# Designing a minibinder against the sulfurtransferase GlpE

The target is the thiosulfate sulfurtransferase GlpE from Pseudomonadota, a member of the rhodanese family.

Target sequence: MRTAVLGLALALLLTPAFAGDYQPVDVTKLPEVKQSKLGLYLSAPEAYKMKSEGGAKVLFVDIRTKGEFLFLGTPTVIDQNIPYMEIDDPASWDKKNNRYTMSPNSDFVGAISALATHMNRAKSDPIILICRSGDRSSRAANLLQEAGYTKVYSVVDGFEGDMSPAGRRDVNGWKNANLPWTYKITEGQAYIR

The starting design is a minibinder of 63 residues: GKTPEEQYLEARQQLATVYFQYKNAKESDDDYYDIESMKRQLKRLTRKFLRALKDYILDVLFN

A model of the two together, with the target as the first chain:
Amino acid sequence: MRTAVLGLALALLLTPAFAGDYQPVDVTKLPEVKQSKLGLYLSAPEAYKMKSEGGAKVLFVDIRTKGEFLFLGTPTVIDQNIPYMEIDDPASWDKKNNRYTMSPNSDFVGAISALATHMNRAKSDPIILICRSGDRSSRAANLLQEAGYTKVYSVVDGFEGDMSPAGRRDVNGWKNANLPWTYKITEGQAYIR
Amino acid sequence: GKTPEEQYLEARQQLATVYFQYKNAKESDDDYYDIESMKRQLKRLTRKFLRALKDYILDVLFN
């Protein structure tokens, strides 16, 4: 009895901890930087479920830079990469944020509209936006709301997720949830503008 | 190619898109935007918009 209980307890401790790398996101307790006016939030698993059930009736857009899309991979179910912003070329250094300067994609709303038209979707139909960690997608949801879109969902933990205290993105997000993703992007998904 | 009306509508939308983001960046302590880069972009987009508006007006008046 004692040996069996100890063996089971050890197996449970090792197995659940190793298998449970993903830390669920509480969409009711989002930091302000992830909040949008529409208030439509999804975790990465919820976004996968909505897209899988909705198919072509739900737009799923990767709004990361072309470089992020190319080198870091993307969800297999996305419809297109449409960058919300890009690294400046030539770039400068943003001392406040410790990164290259970035600028808006002035074609963002037009590119979303072209995709929606191509897929026979109205502004009242759902759109899911995914970026690295949910910051850009919340801002992009506000931009699309201003353009008349009424069901814009932000994936609040993004593709790579939030940063842990150790400085790694290993706590949540699409990749850490073991959702389908690939390095093998396609021409139909690529942003050619 | 694009008609004068299509060019005008495109330029108007591009300017509105960047202006919305610029206004929000000024009103918040949002670290995601480079304000000086946005100002340069807005200046270029404004000139593009004004040229497209002129071409559209002339098309309406004379075609």

The site on GlpE combines nonpolar and aromatic side chains (Tyr84, Met85, Pro104, Val109 and Leu143) with polar and charged ones, including Asp88, Ser106, Asp107, Arg136 and Arg139. The binder meets it with two helices and the loop between them.

Each trial makes one or more mutations in the reference, meaning the best design so far, and is compared with it. All structures and binding effects described here are computed, and it would take experiments to confirm them.

## The helices and the target surface around Ser106

Trial 1 makes the mutation Gln14→Thr in the binder's first helix. The glutamine rests against target Ser106 and hydrogen-bonds to target Asp107. The change is predicted to diminish binding sharply, and the variant cannot be placed reliably on the target. Threonine is probably too short to reach Asp107, and its branched side chain is also less suited to a helix.

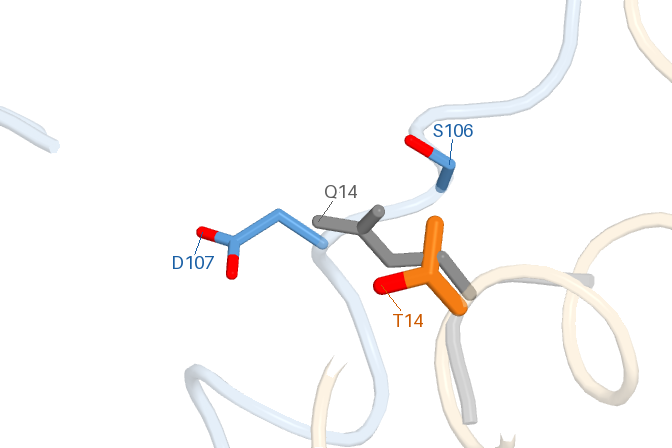
The binder mutation Gln14→Thr, with the old side chain in gray, the new one in orange, and target Ser106 and Asp107 in blue. The close-ups each come from a single predicted structure, whose polar contacts are dashed; the discussion ignores those that don't recur across predictions.

Trial 2 combines Gln13→Arg in the first helix with Leu45→Arg in the second. Binder Gln13 lies against target Val109 and hydrogen-bonds to the backbone of Gly110, while binder Leu45 touches target Ser106. The pair is predicted to be strongly deleterious. No dependable model of the complex emerges, so there are no new contacts to inspect. Long, charged side chains may be hard to accommodate at these packing positions, but either mutation could be responsible.

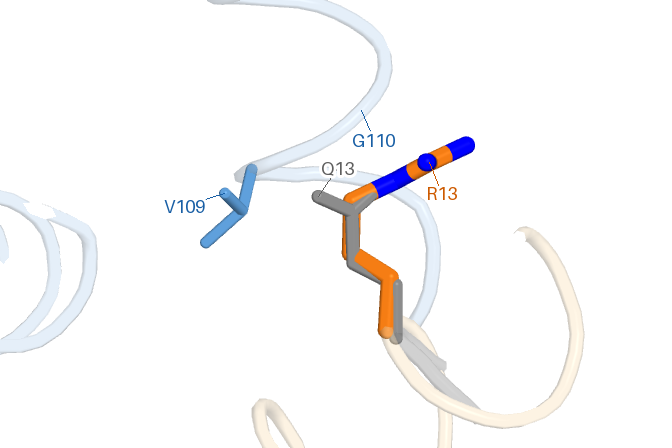
Gln13→Arg, shown with target Val109 and Gly110.

Trial 3 pairs Asp34→Leu in the loop with Gln41→Arg in the second helix. Binder Asp34 contacts target Thr101 and sits near another negative charge, target Asp88. Binder Gln41 hydrogen-bonds to the backbone of target Pro104. Together the mutations are predicted to diminish binding greatly, and the bound arrangement becomes uncertain. Any relief of charge repulsion may be outweighed by disturbing the Gln41 bond or by putting leucine in polar surroundings. The starting design remains the reference.

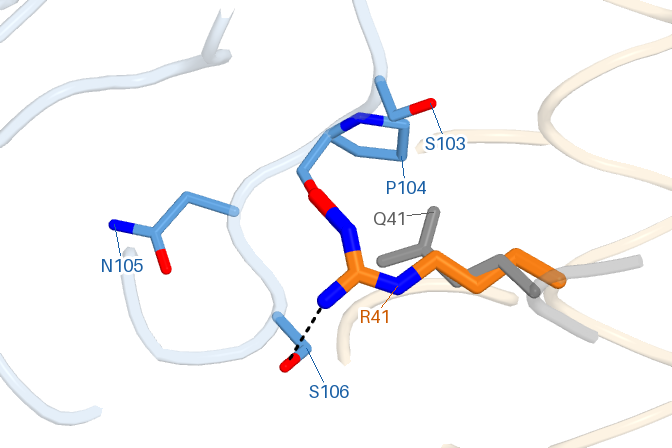
Gln41→Arg beside target Ser103, Pro104, Asn105 and Ser106.

## The connecting loop

Trial 4 tests Tyr32→Leu in the binder's loop, where the tyrosine lies against target Met85 and Arg136 and hydrogen-bonds to that arginine. This mutation is predicted to boost binding. Leucine keeps the packing with both residues and also reaches target Arg139. The hydrogen bond to Arg136 goes, and a backbone hydrogen bond to target Arg99 appears. A compact aliphatic group may fit better than a ring among the methionine and the hydrocarbon portions of the arginines. The variant becomes the reference.

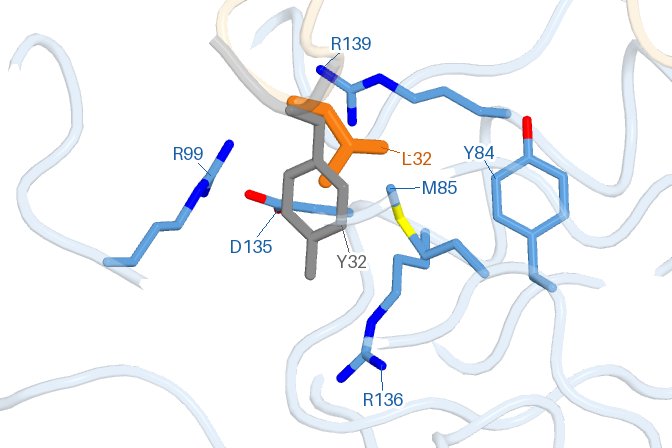
Tyr32→Leu among target Tyr84, Met85, Arg99, Asp135, Arg136 and Arg139.

Trial 5 changes the adjacent residue, Asp31→Pro. In the reference, this aspartate forms a salt bridge with target Lys96, and its backbone hydrogen-bonds to target Asn97 and Arg99. The substitution is predicted to be beneficial. Proline retains only the backbone bond to Asn97, so the contacts do not account for the gain. One possibility is that its ring restricts the loop to a shape that suits the target. Pro31 is carried forward along with Leu32.

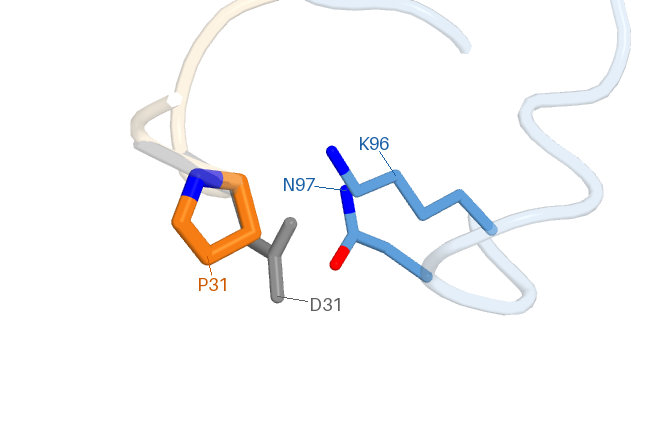
Asp31→Pro next to target Lys96 and Asn97.

Trial 6 brings together Asp30→Ser in the loop and Leu45→Ala in the second helix. Binder Asp30 makes a salt bridge with target Arg139, and binder Leu45 leans on target Ser106. The combination is predicted to be highly deleterious and is not kept. The variant has no trustworthy bound position. Serine lacks the charge for a salt bridge and alanine offers less packing surface, so either loss, or both, could explain the result.

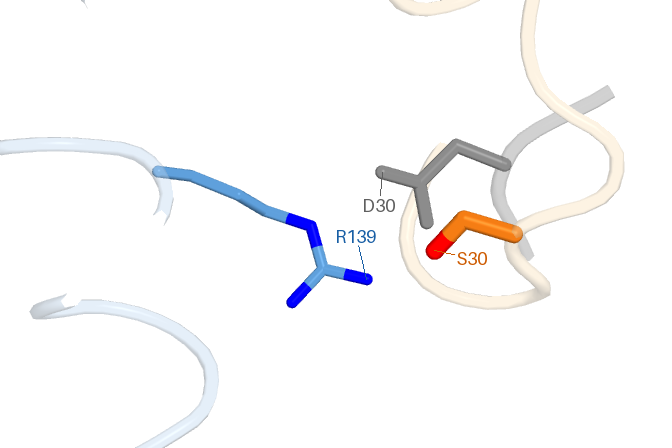
Asp30→Ser near target Arg139, with the variant superimposed on the earlier design's pose.

## In and around the Tyr84 patch

Trial 7 introduces Asn24→Glu in the first helix, at a position with no consistent target contact. The effect on binding is predicted to be neutral, and the reference stays as it is. The glutamate does form a salt bridge with target Lys37. Exposed ion pairs often contribute little because both partners are already well solvated by water, which may be the case here.

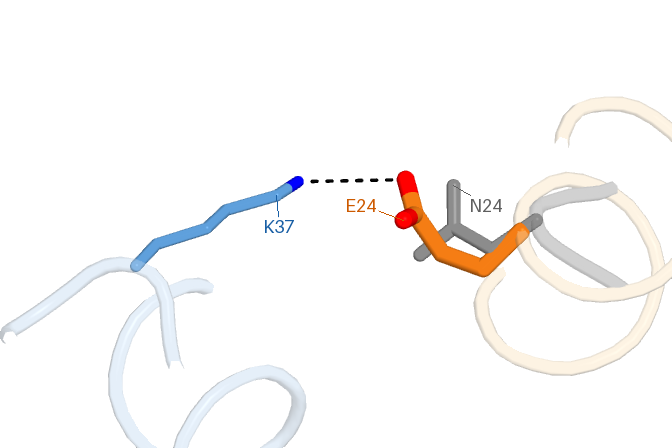
Asn24→Glu and target Lys37.

Trial 8 makes the loop mutation Tyr33→Met. The binder's tyrosine hydrogen-bonds to target Tyr84 and nestles against Tyr84, Met85 and Arg139. Methionine is predicted to diminish binding and is not adopted. It lies against target Arg136 and Arg139, and the binder shifts on the site. Binder Gln21 gains a hydrogen bond to the backbone of target Tyr84, and binder Asn24 picks up contacts with target Arg139 and Asn142. Meanwhile, binder Gln13 loses target Val109 and Gly110, and binder Phe20 loses target Asn142. This rearrangement suggests that Tyr33 helps set the position of the whole binder.

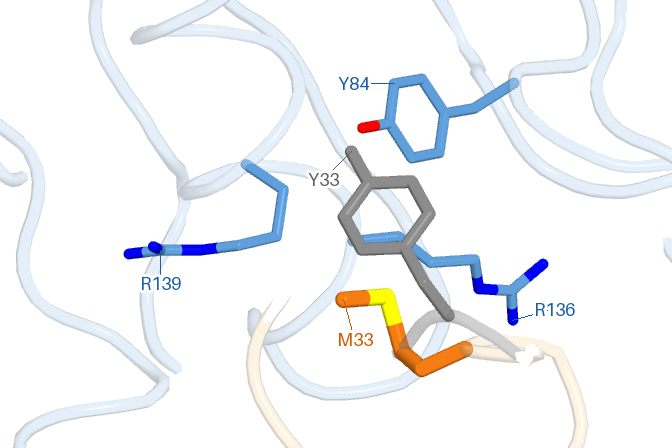
Tyr33→Met with target Tyr84, Arg136 and Arg139, the old binder being superimposed on the new pose.

Trial 9 tests Gln21→Met in the first helix. The glutamine hydrogen-bonds to target Tyr84 and sits among Tyr84, Pro104 and Leu143. Binding is predicted to be essentially unchanged, so the reference keeps Gln21. Methionine touches the same residues without the hydrogen bond. A flexible, nonpolar chain of similar size plausibly suits this largely hydrophobic spot well enough to offset the lost bond.

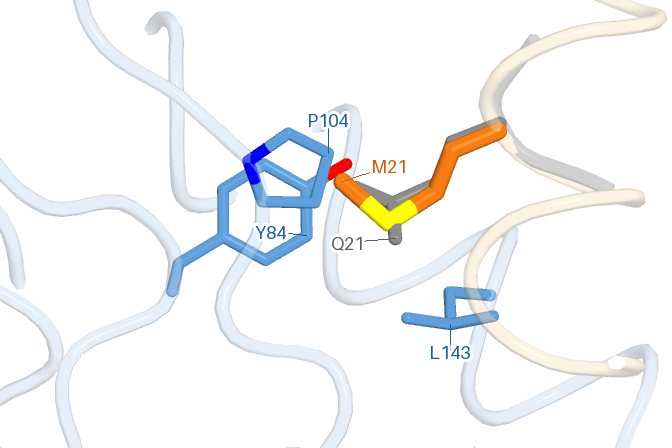
Gln21→Met among target Tyr84, Pro104 and Leu143.

Trial 10 returns to the loop with Tyr33→Val, replacing the side chain that bonds to target Tyr84 and rests on Tyr84, Met85 and Arg139. This is predicted to be strongly deleterious. Valine only grazes target Met85 and Arg99. Like methionine, it lacks the ring and the hydroxyl, and its shorter reach probably explains why it fares worse still.

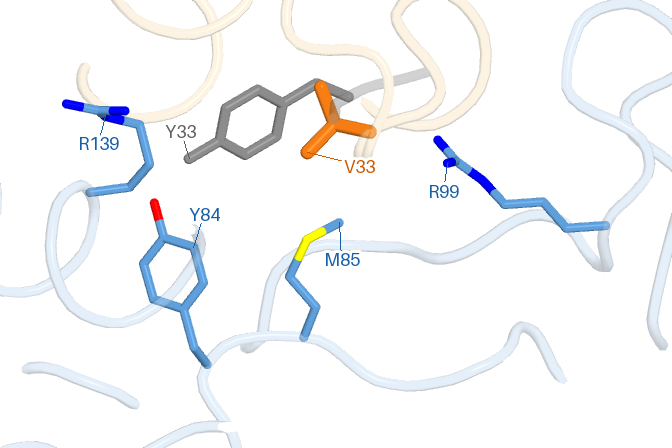
Tyr33→Val with target Tyr84, Met85, Arg99 and Arg139.

Trial 11 makes Gln21→Trp, at the binder position that hydrogen-bonds to target Tyr84 and also contacts Pro104 and Leu143. The mutation is predicted to diminish binding severely. Tryptophan keeps the packing partners and adds target Met85, but makes no hydrogen bond to Tyr84. Elsewhere, binder Tyr33 loses its packing against target Tyr84 and Met85, and binder Gln13 loses its bond to target Gly110. Since methionine gives up the Tyr84 bond at no apparent cost, bulk is the likelier problem: the indole seems to crowd Tyr33 off its patch.

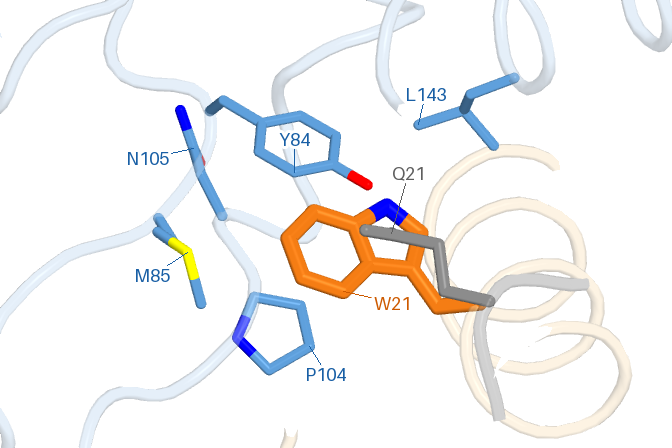
Gln21→Trp with target Tyr84, Met85, Pro104, Asn105 and Leu143.

## The helix faces and the end of the loop

Trial 12 tests Ile35→Leu in the second helix, where the isoleucine has no lasting contact with GlpE. The swap is predicted to be neutral and is not carried forward. Leucine likewise makes no steady contact, as might be expected of a conservative change away from the interface.

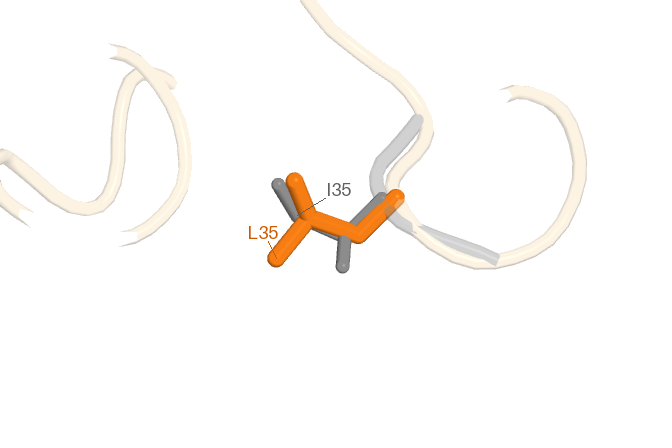
Ile35→Leu, with no target residue near enough to be drawn.

Trial 13 combines Gln13→Phe and Phe20→Val in the first helix. Binder Gln13 contacts target Val109 and bonds to the backbone of Gly110, while binder Phe20 lies across target Asn142, Leu143 and Glu146. The pair is predicted to leave binding about the same, and the reference is retained. Phe13 keeps the Val109 contact without the hydrogen bond, and Val20 merely brushes Glu146. Binder Thr17 loses target Ser106 and Val109, and target Pro104 loses binder Val18 but gains binder Tyr33. Binder Asp34 also comes near the like charge of target Asp94. The contacts do not readily explain the even result, and the two mutations may have offsetting effects.

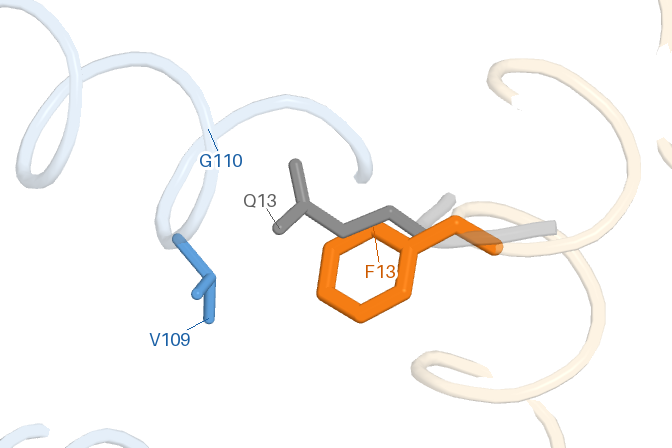
Gln13→Phe beside target Val109 and Gly110.

Trial 14 makes Asp34→Asn at the end of the loop. In the current reference, the aspartate has only glancing contact with target Thr101 and Met102. No appreciable change in binding is predicted, so Asp34 stays. Asparagine touches the same residues just as lightly, which suggests that the negative charge here matters little.

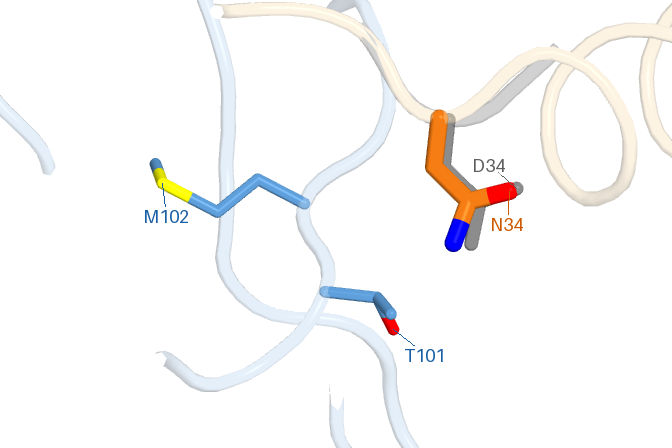
Asp34→Asn near target Thr101 and Met102.

Trial 15 pairs Gln21→Met in the first helix with Ser37→Gly in the second. Binder Gln21 bonds to target Tyr84 and rests against it, Pro104 and Leu143. Binder Ser37 hydrogen-bonds to target Asp88 and Ser103. The combination is predicted to boost binding and becomes the reference. Met21 preserves the packing without the hydrogen bond, and Gly37 has no stable target contact. Because Gln21→Met alone is neutral in trial 9, the gain appears to need Gly37, either by itself or together with the methionine. The contacts offer no clear reason, though removing the serine may let nearby residues settle more closely.

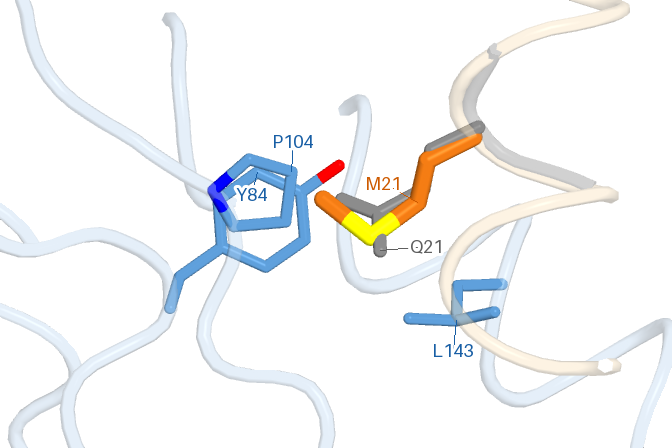
Gln21→Met in trial 15, shown with target Tyr84, Pro104 and Leu143.

## The whole interface

The best design overall comes from trial 15 and carries Gln21→Met, Asp31→Pro, Tyr32→Leu and Ser37→Gly. It is predicted to bind far better than the starting design, and its interface is modelled with confidence.

Final sequence: GKTPEEQYLEARQQLATVYFMYKNAKESDDPLYDIEGMKRQLKRLTRKFLRALKDYILDVLFN

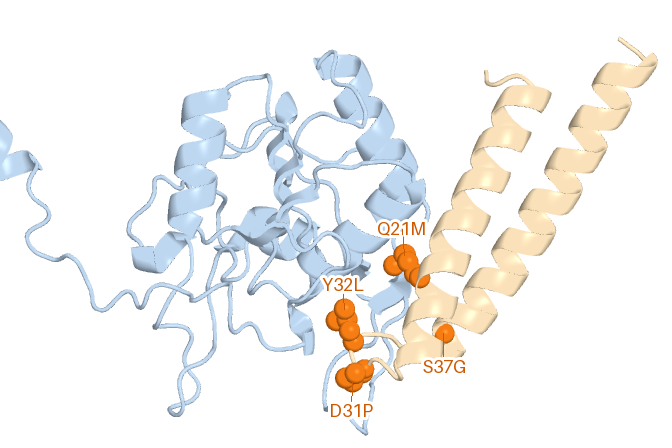
The final complex, with the target in pale blue, the binder in pale orange, and the side chains that differ from the start as orange spheres.

The predictions favor a binder whose loop fits closely against target Tyr84, Met85, Arg136 and Arg139. Tyrosine is preferred at binder position 33, where it supplies both a ring and a hydrogen bond, with leucine at 32 and proline at 31. Binder position 21 suits a medium-sized, flexible side chain, either glutamine or methionine, and the best prediction pairs methionine there with glycine at 37.

Along the helices, the predictions favor keeping binder Gln14, which reaches target Asp107. Binder Thr17, Val18, Phe20 and Met38 provide packing across target Pro104, Ser106, Val109 and Leu143, although none is tested alone. Binder Asp30, Gln41 and Leu45 are prudent to keep for their salt bridge, hydrogen bond and packing respectively, with the caveat that the evidence comes from paired mutations.

The predictions disfavor smaller, nonaromatic residues at binder position 33, a bulky ring at 21, threonine at 14, and arginines at 13 and 45 together. They give little reward for an added salt bridge at 24 or for conservative changes at 34 and 35.